User: The target is a CopG family transcriptional regulator from Streptomyces: MPKLVLIPSDGPSEQQLAEIEAGVRASVITDFLKARSRGDSLAQLEAEYLAAQIDRSTPDGPRLSDELDALRQSTAA

The starting binder is a 120-residue nanobody: EVQLLESGGGEVQPGGSLRLSCAASGFNLGNSYMSWYRQAPGKQREWVSVIIILGNKAYAESVKGRFTISRDNAKNTLYLQMSSLRAEDTAVYYCARIRRSRGDAIVASWGQGTLVTVKP

A model of the two together, with the target as the first chain:
């Protein structure tokens, strides 16, 4: 018998999960932009690594790695 | 094989404190959504707390301010620090691994449970 069970109705709501997930995503974006503004290539790579980890834990949502890629590609300034 | 093994339960007086541990094997706890649930006698299992990747946390309203979820990724271990314990906190406490998918969150794995008894 599979061990997969829906979270009980009194569990974390989708809103609660979305809120804490949004906080993690915002932190990674902020770190990436700070690293980019100071030319810190290692810190940029670390932010990209964290984005990949987040994407693996939330595979059906918008990919944070794609968002960082878009920000990186908008370096025309 | 994924395994979750809770420990640290016991008897405590009201107002007391306990720290529960959940030793995980077969997966990387730090890359997972991890949660505590509890089940009081005669009641449905209910959610207590969740911690997600990078450490962001949420709590059930009934335990907010009294319980703290944390983890030690080097030991692959999840913790629940309980303080200001009340009789209504008496329950079997379960560690759970949560899988996040398509706007849903489901328990992929349960531990065996550890009993916490708060004596009147």
């Amino acid at each position: 018998m599979p061990k997969l069970v829906l979270i009980p109705s009194d569990g974390p709501s989708e809103q609660q999960l979305a809120e804490i997930e949004a906080g993690v995503r915002a932190s990674v974006i902020t770190d990436f932009l700070k690293a980019r503004s100071r030319g810190d290539s290692l810190a940029q790579l670390e932010a990209e690594y964290l984005a990949a980890q987040i994407d693996r834990s939330t595979p059906d949502g918008p990919r944070l790695s794609d968002e960082l890629d878009a920000l990186r590609q908008s370096t025309a300034a | 094989e994924v395994q979750l093994l809770e420990s640290g339960g016991g008897e405590v007086q009201p107002g007391g404190s306990l720290r529960l541990s959940c030793a995980a094997s077969g997966f990387n706890l730090g890359n997972s959504y991890m949660s505590w649930y509890r089940q009081a006698p005669g009641k449905q299992r209910e959610w207590v707390s969740v911690i997600i990747i990078l450490g962001n946390k949420a709590y059930a309203e009934s335990v907010k301010g009294r319980f703290t979820i944390s983890r030690d990724n080097a030991k692959n271990t999840l913790y629940l620090q309980m303080s200001s314990l009340r009789a209504e906190d008496t329950a079997v406490y379960y560690c759970a691994r949560i899988r996040r998918s398509r706007g849903d969150a489901i328990v992929a794995s349960w531990g065996q449970g550890t009993l916490v008894t708060v004596k009147p």

Where does it sit on the target?

Model: It covers two helical stretches, roughly target Glu14 to Val28 and Tyr49 to Ser57, and the loops around target Pro12 and Asp60. The site mixes nonpolar side chains with acidic ones. Numbering is sequential along each chain, with no antibody scheme. Every structure and binding effect here is a computer prediction, with nothing measured. Each variant is compared with the template, meaning the best design so far.

User: What happens on changing the binder's arginine 100 to glutamate?

Model: Predicted affinity is lower. Arg100, in CDR3, forms salt bridges with target Glu14 and Glu21 and lies against target Leu17. The variant cannot be placed reliably, but a negative charge would probably be repelled by those two glutamates.

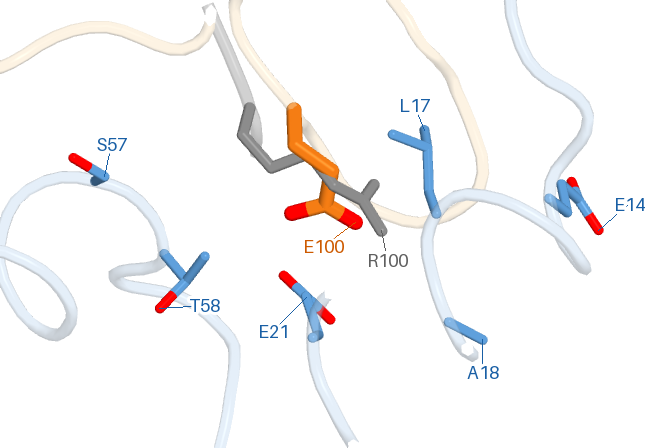
Arginine 100 to glutamate near target Glu14, Leu17 and Glu21, with the old side chain gray, the new one orange and target residues blue. In every panel, a dashed line is a polar contact in that particular model; a bond that most other predictions lack is treated as absent in the text.

User: And valine 107 to aspartate, also in CDR3?

Model: This variant ranks lower. Val107 has no consistent contact with the target, and the variant's binding geometry is uncertain, so contacts do not explain the loss.

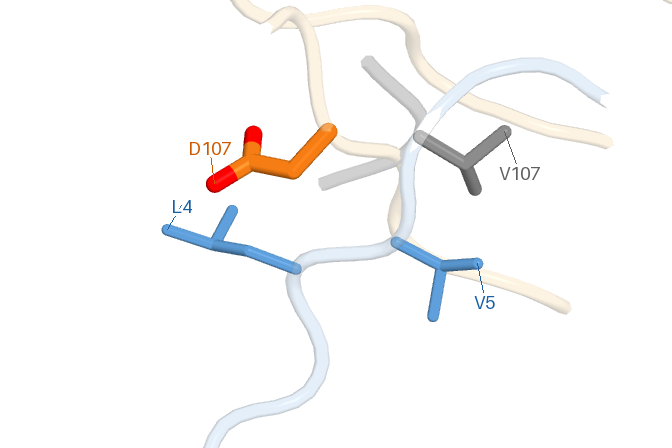
Valine 107 to aspartate, laid onto the template's pose, with target Leu4 and Val5.

User: What about tyrosine 33 to phenylalanine in CDR1?

Model: The change is predicted to weaken binding. Tyr33 rests against target Leu17, Glu21 and Thr58 and hydrogen bonds to Glu21. No dependable arrangement emerges for the variant, but phenylalanine lacks only the hydroxyl, which suggests that the hydrogen bond matters.

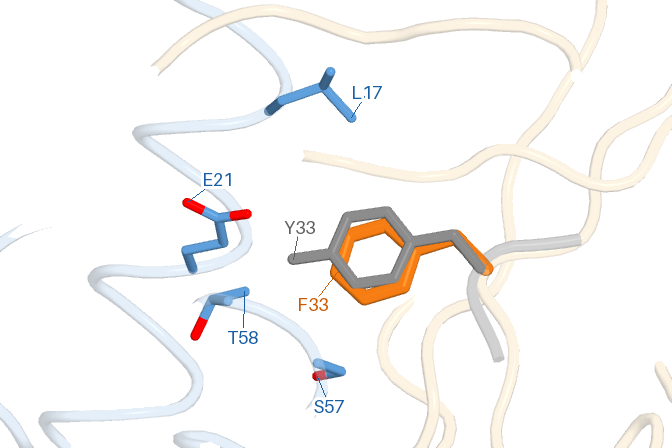
Tyrosine 33 to phenylalanine beside target Leu17, Glu21 and Thr58.

User: How does aspartate 104 to glycine fare in CDR3?

Model: It is expected to enhance affinity, and this variant becomes the template. Both residues only graze target Glu14, and binder Ser101 loses its hydrogen bond to target Asp60. The gain may come from removing a negative charge near an acidic surface, or from the backbone freedom that glycine allows.

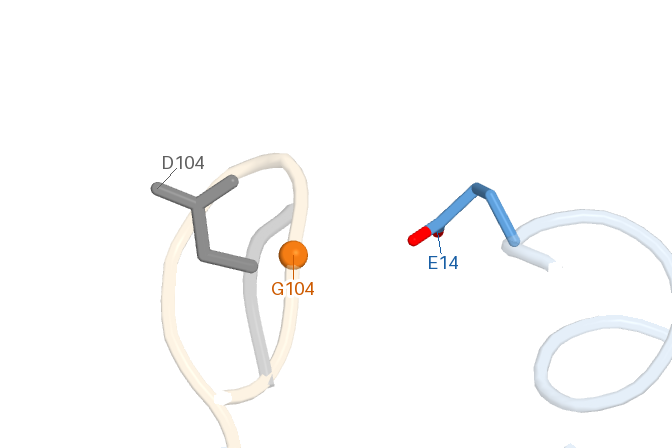
Aspartate 104 to glycine beside target Glu14.

User: With Gly104 in place, what does valine 50 to glutamate do?

Model: Predicted affinity is far lower. Val50, in CDR2, sits against target Pro12. The variant has no trustworthy placement, but burying a charge against a nonpolar proline ring would likely be costly.

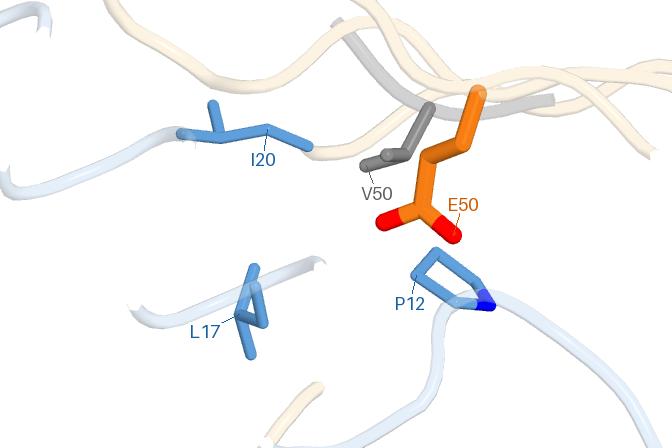
Valine 50 to glutamate near target Pro12, Leu17 and Ile20.

User: And the binder's tyrosine 33 to alanine?

Model: That variant is predicted to bind much more weakly, and its position on the target is unresolved. A methyl group presumably replaces neither the ring's contact with target Leu17 and Glu21 nor the hydrogen bond to Glu21.

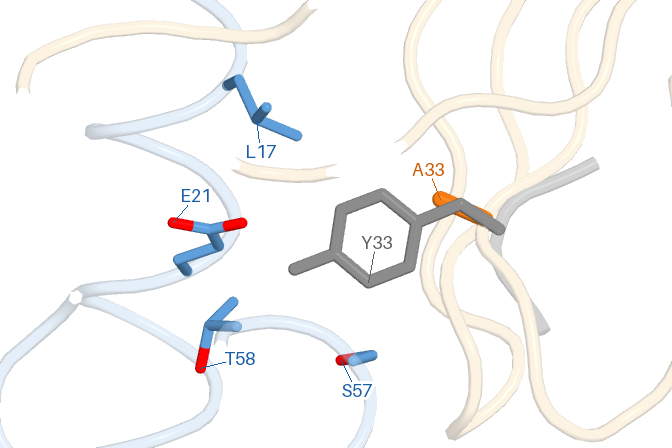
Tyrosine 33 to alanine beside target Leu17 and Glu21.

User: What about the binder's valine 50 to phenylalanine?

Model: It ranks far lower. Valine's contact with target Pro12 gives way to a complex too uncertain to interpret. Phenylalanine is nonpolar but much bulkier, so the space here probably limits size as well as charge.

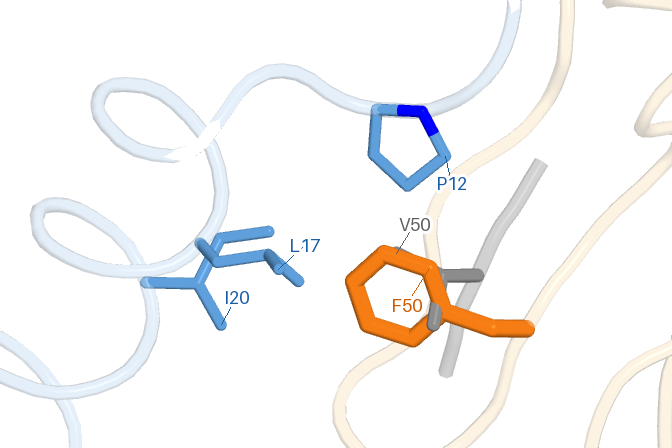
Valine 50 to phenylalanine near target Pro12, Leu17 and Ile20.

User: What follows from arginine 102 to tyrosine in CDR3?

Model: Predicted affinity is about the same, so the template stays. Arg102 leans on target Asp60 and hydrogen bonds to it through the binder's backbone. Tyrosine loses the packing but keeps that bond, which needs no particular side chain.

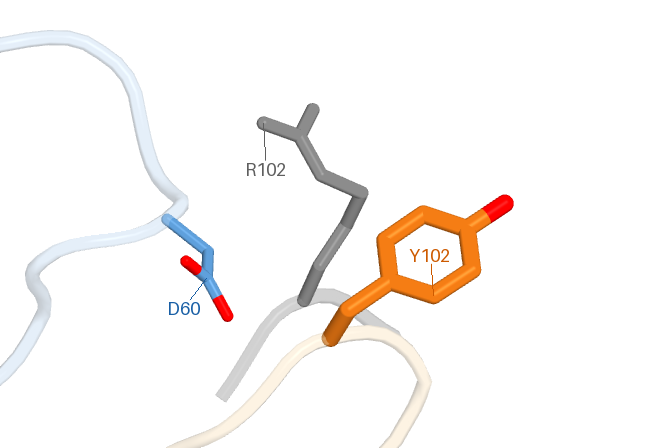
Arginine 102 to tyrosine beside target Asp60.

User: And tyrosine 33 to leucine in the binder?

Model: This is expected to reduce affinity sharply, with no clear binding geometry. Leucine is hydrophobic, but it has no flat ring to lay against target Leu17 and no hydroxyl for target Glu21. Nonpolar bulk alone appears insufficient.

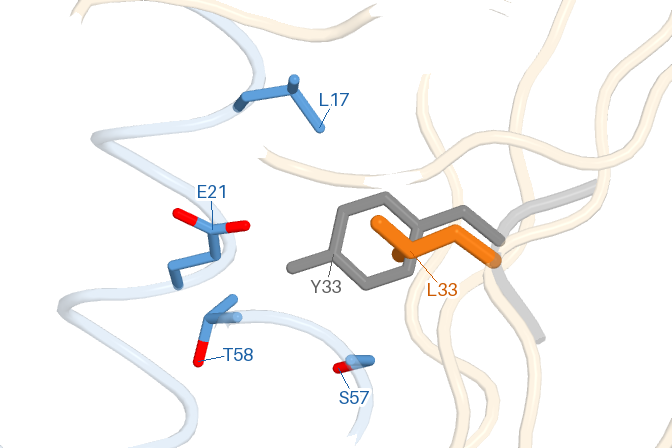
Tyrosine 33 to leucine beside target Leu17 and Glu21.

User: What does asparagine 31 to leucine do in CDR1?

Model: It is predicted to strengthen binding, so Leu31 joins Gly104 in the template. Asn31 hydrogen bonds to target Gln53. Leucine instead rests against that glutamine, while its backbone hydrogen bonds to target Ser57. The packing and new bond may together outweigh a side-chain bond that competes with water.

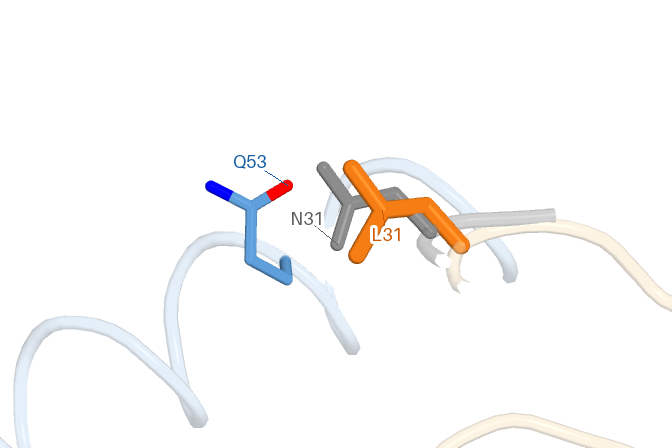
Asparagine 31 to leucine beside target Gln53.

User: How about lysine 57 to threonine in CDR2?

Model: The variant ranks about level with the template and is not carried forward. Either residue only brushes target Ile20, so the contacts hardly differ.

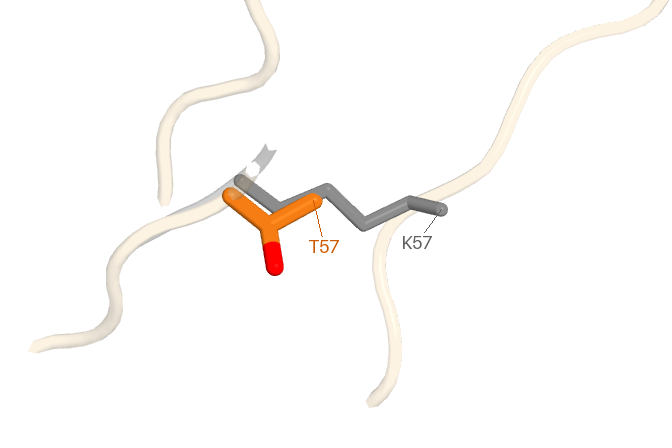
Lysine 57 to threonine, with no target residue close enough to be drawn.

User: And isoleucine 98 to tryptophan in CDR3?

Model: Predicted affinity is lower. Ile98 scarcely reaches target Pro12, whereas tryptophan presses against both Pro12 and Leu17. Elsewhere, however, binder Leu31 and Gly104 lose the backbone hydrogen bonds they now make to target Ser57 and Glu14, and binder Trp47 loses contact with target Gln16. The large ring seems to gain local contact by disturbing the wider fit.

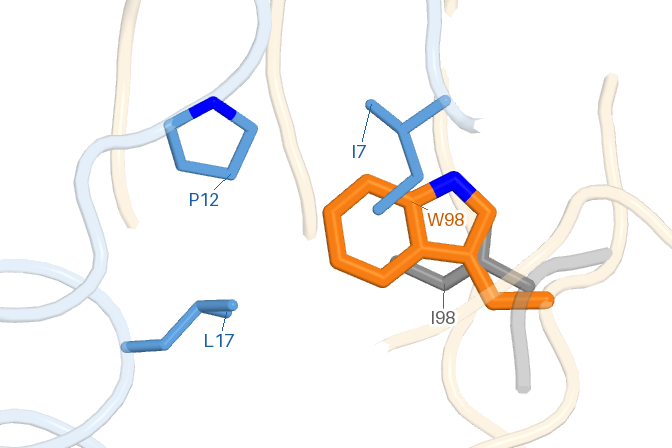
Isoleucine 98 to tryptophan near target Ile7, Pro12 and Leu17.

User: What about the binder's tyrosine 33 to glutamine?

Model: It is predicted to weaken binding greatly. In this template Tyr33 touches target Leu17, Glu21 and Ser57 and still hydrogen bonds to Glu21, while the variant cannot be positioned with confidence. Glutamine can donate hydrogen bonds, but probably lacks the reach and rigid surface of tyrosine.

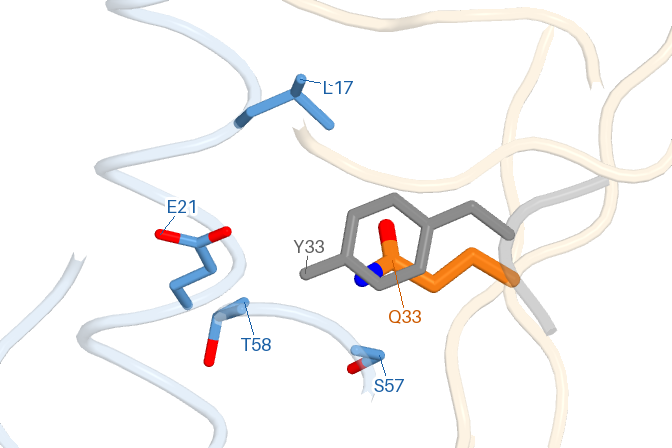
Tyrosine 33 to glutamine beside target Leu17, Glu21 and Ser57.

User: How does the binder's arginine 100 to leucine compare?

Model: The variant is predicted to bind more weakly. The salt bridges to target Glu14 and Glu21 disappear and the binder shifts, with Leu100 lying against target Pro12 and Leu17 and making a backbone-to-backbone hydrogen bond with target Ser57.

Binder Leu31, Tyr33 and Arg99 gain contacts with target Tyr49, Thr58 and Ser57, respectively. But Tyr33 loses its contact with target Leu17 and its bond to Glu21, and Leu31 loses its bond to target Ser57. Arginine's charge therefore seems to help hold the whole interface in register.

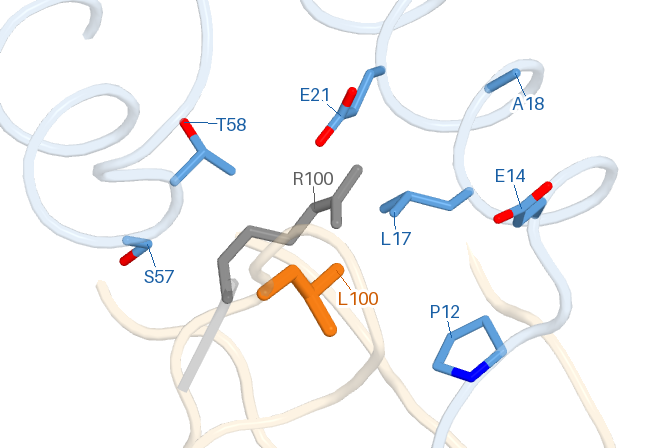
Arginine 100 to leucine among target Pro12, Glu14, Leu17, Glu21 and Ser57.

User: And the binder's lysine 57 to serine?

Model: This variant ranks higher and becomes the template. Serine, like lysine and threonine, makes only glancing contact with target Ile20, so the contacts do not reveal why it is favored.

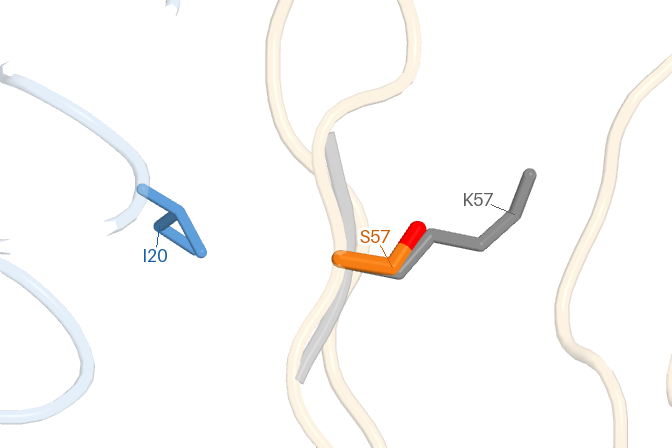
Lysine 57 to serine near target Ile20.

User: What does the binder's arginine 102 to lysine do?

Model: Predicted binding is essentially unchanged, and the template keeps arginine. Here Arg102 forms a salt bridge with target Asp60, whereas lysine lies against Asp60 and bonds to it through the backbone. The salt bridge apparently offers little advantage.

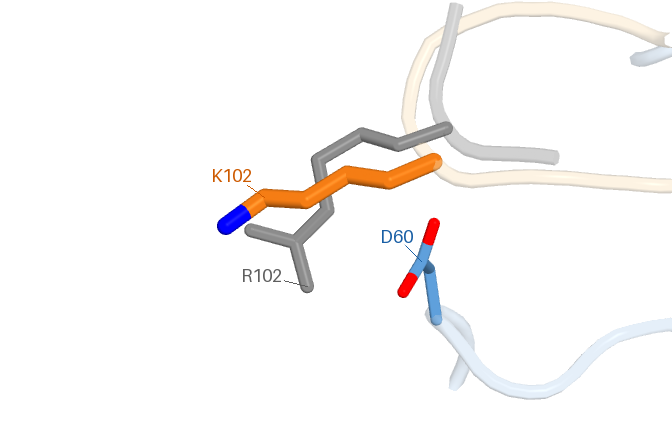
Arginine 102 to lysine beside target Asp60.

User: And arginine 102 to alanine?

Model: It also ranks about the same, leaving the template as it is. Alanine gives up the salt bridge but touches target Asp60 and makes the backbone hydrogen bond. Together with tyrosine and lysine, it suggests that side-chain identity matters little here.

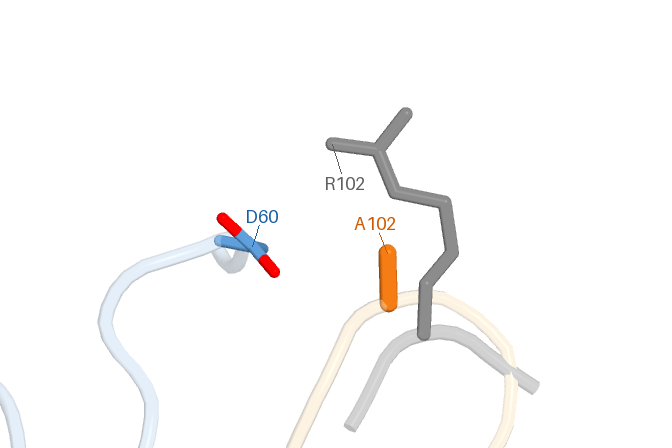
Arginine 102 to alanine beside target Asp60.

User: What about the binder's isoleucine 98 to leucine?

Model: The variant is predicted to bind more tightly and becomes the template. Ile98 has no steady target contact in the preceding template, while leucine settles against target Pro12. Binder Tyr37, in the framework, gains contact with target Gly11, although binder Arg102 loses its salt bridge to target Asp60. Moving the side chain's branch outward may let it reach the proline without tryptophan's bulk.

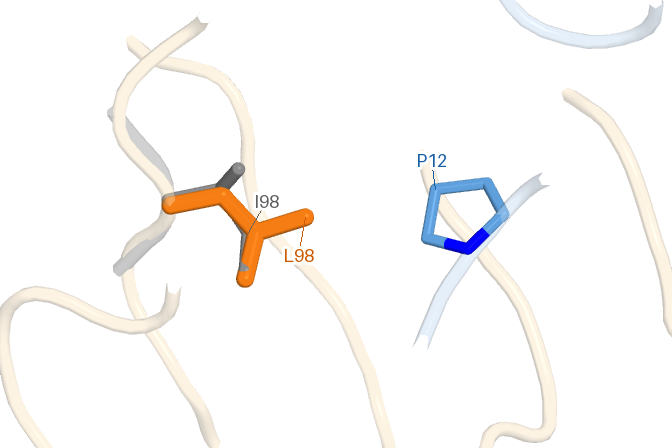
Isoleucine 98 to leucine beside target Pro12.

User: How does the binder's leucine 31 to threonine fare?

Model: Predicted affinity is similar, so leucine stays. Leu31 rests against target Gln53, while threonine only skims target Gln53 and Ser57. Leucine's packing is thus probably not the whole reason it outranks asparagine.

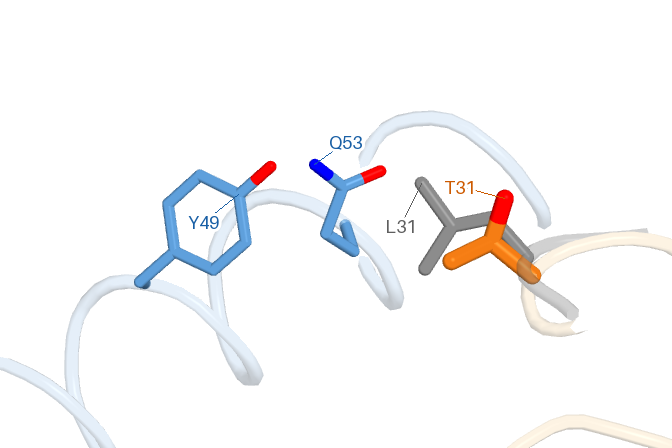
Leucine 31 to threonine near target Tyr49 and Gln53.

User: Which design ranks highest overall?

Model: The one combining asparagine 31 to leucine, lysine 57 to serine, isoleucine 98 to leucine and aspartate 104 to glycine. Its predicted affinity is far higher than that of the starting binder, and its interface is modelled with confidence.

Its sequence is: EVQLLESGGGEVQPGGSLRLSCAASGFNLGLSYMSWYRQAPGKQREWVSVIIILGNSAYAESVKGRFTISRDNAKNTLYLQMSSLRAEDTAVYYCARLRRSRGGAIVASWGQGTLVTVKP

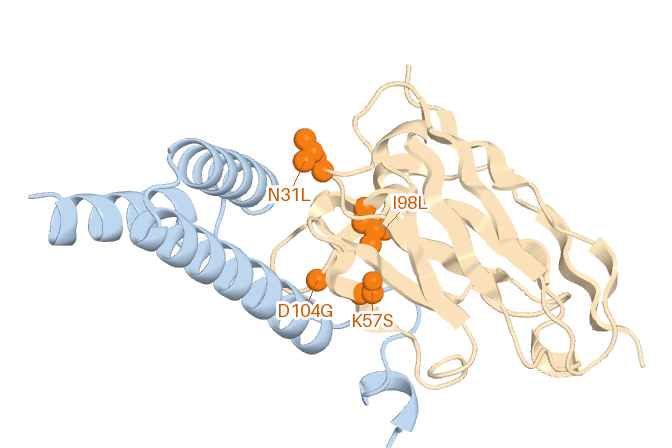
The whole final complex, with the target pale blue, the binder pale orange and the side chains that differ from the start as orange spheres.

User: What does this target want from a binder?

Model: The predictions favor tyrosine at binder position 33 and arginine at 100. Both cover target Leu17 and engage target Glu21, and the arginine also pairs with target Glu14. Around target Pro12 they favor modest aliphatic side chains, valine at binder position 50 and leucine at 98.

In the model, binder Tyr37 and Trp47 cover the target loop at Gly11, while binder Ile52, Ile53, Leu54 and Asn56 spread over target Ile20, Val24, Leu50 and Ile54, though no variant tests these positions. At the edges of the binder's interface, the predictions prefer glycine at 104, serine at 57 and leucine or threonine at 31. Position 102 accepts varied side chains.

They disfavor replacing binder Tyr33, even with phenylalanine, or removing the positive charge at 100. They also argue against large aromatics at 50 and 98, and against acidic residues at 50, 100, 104 and 107.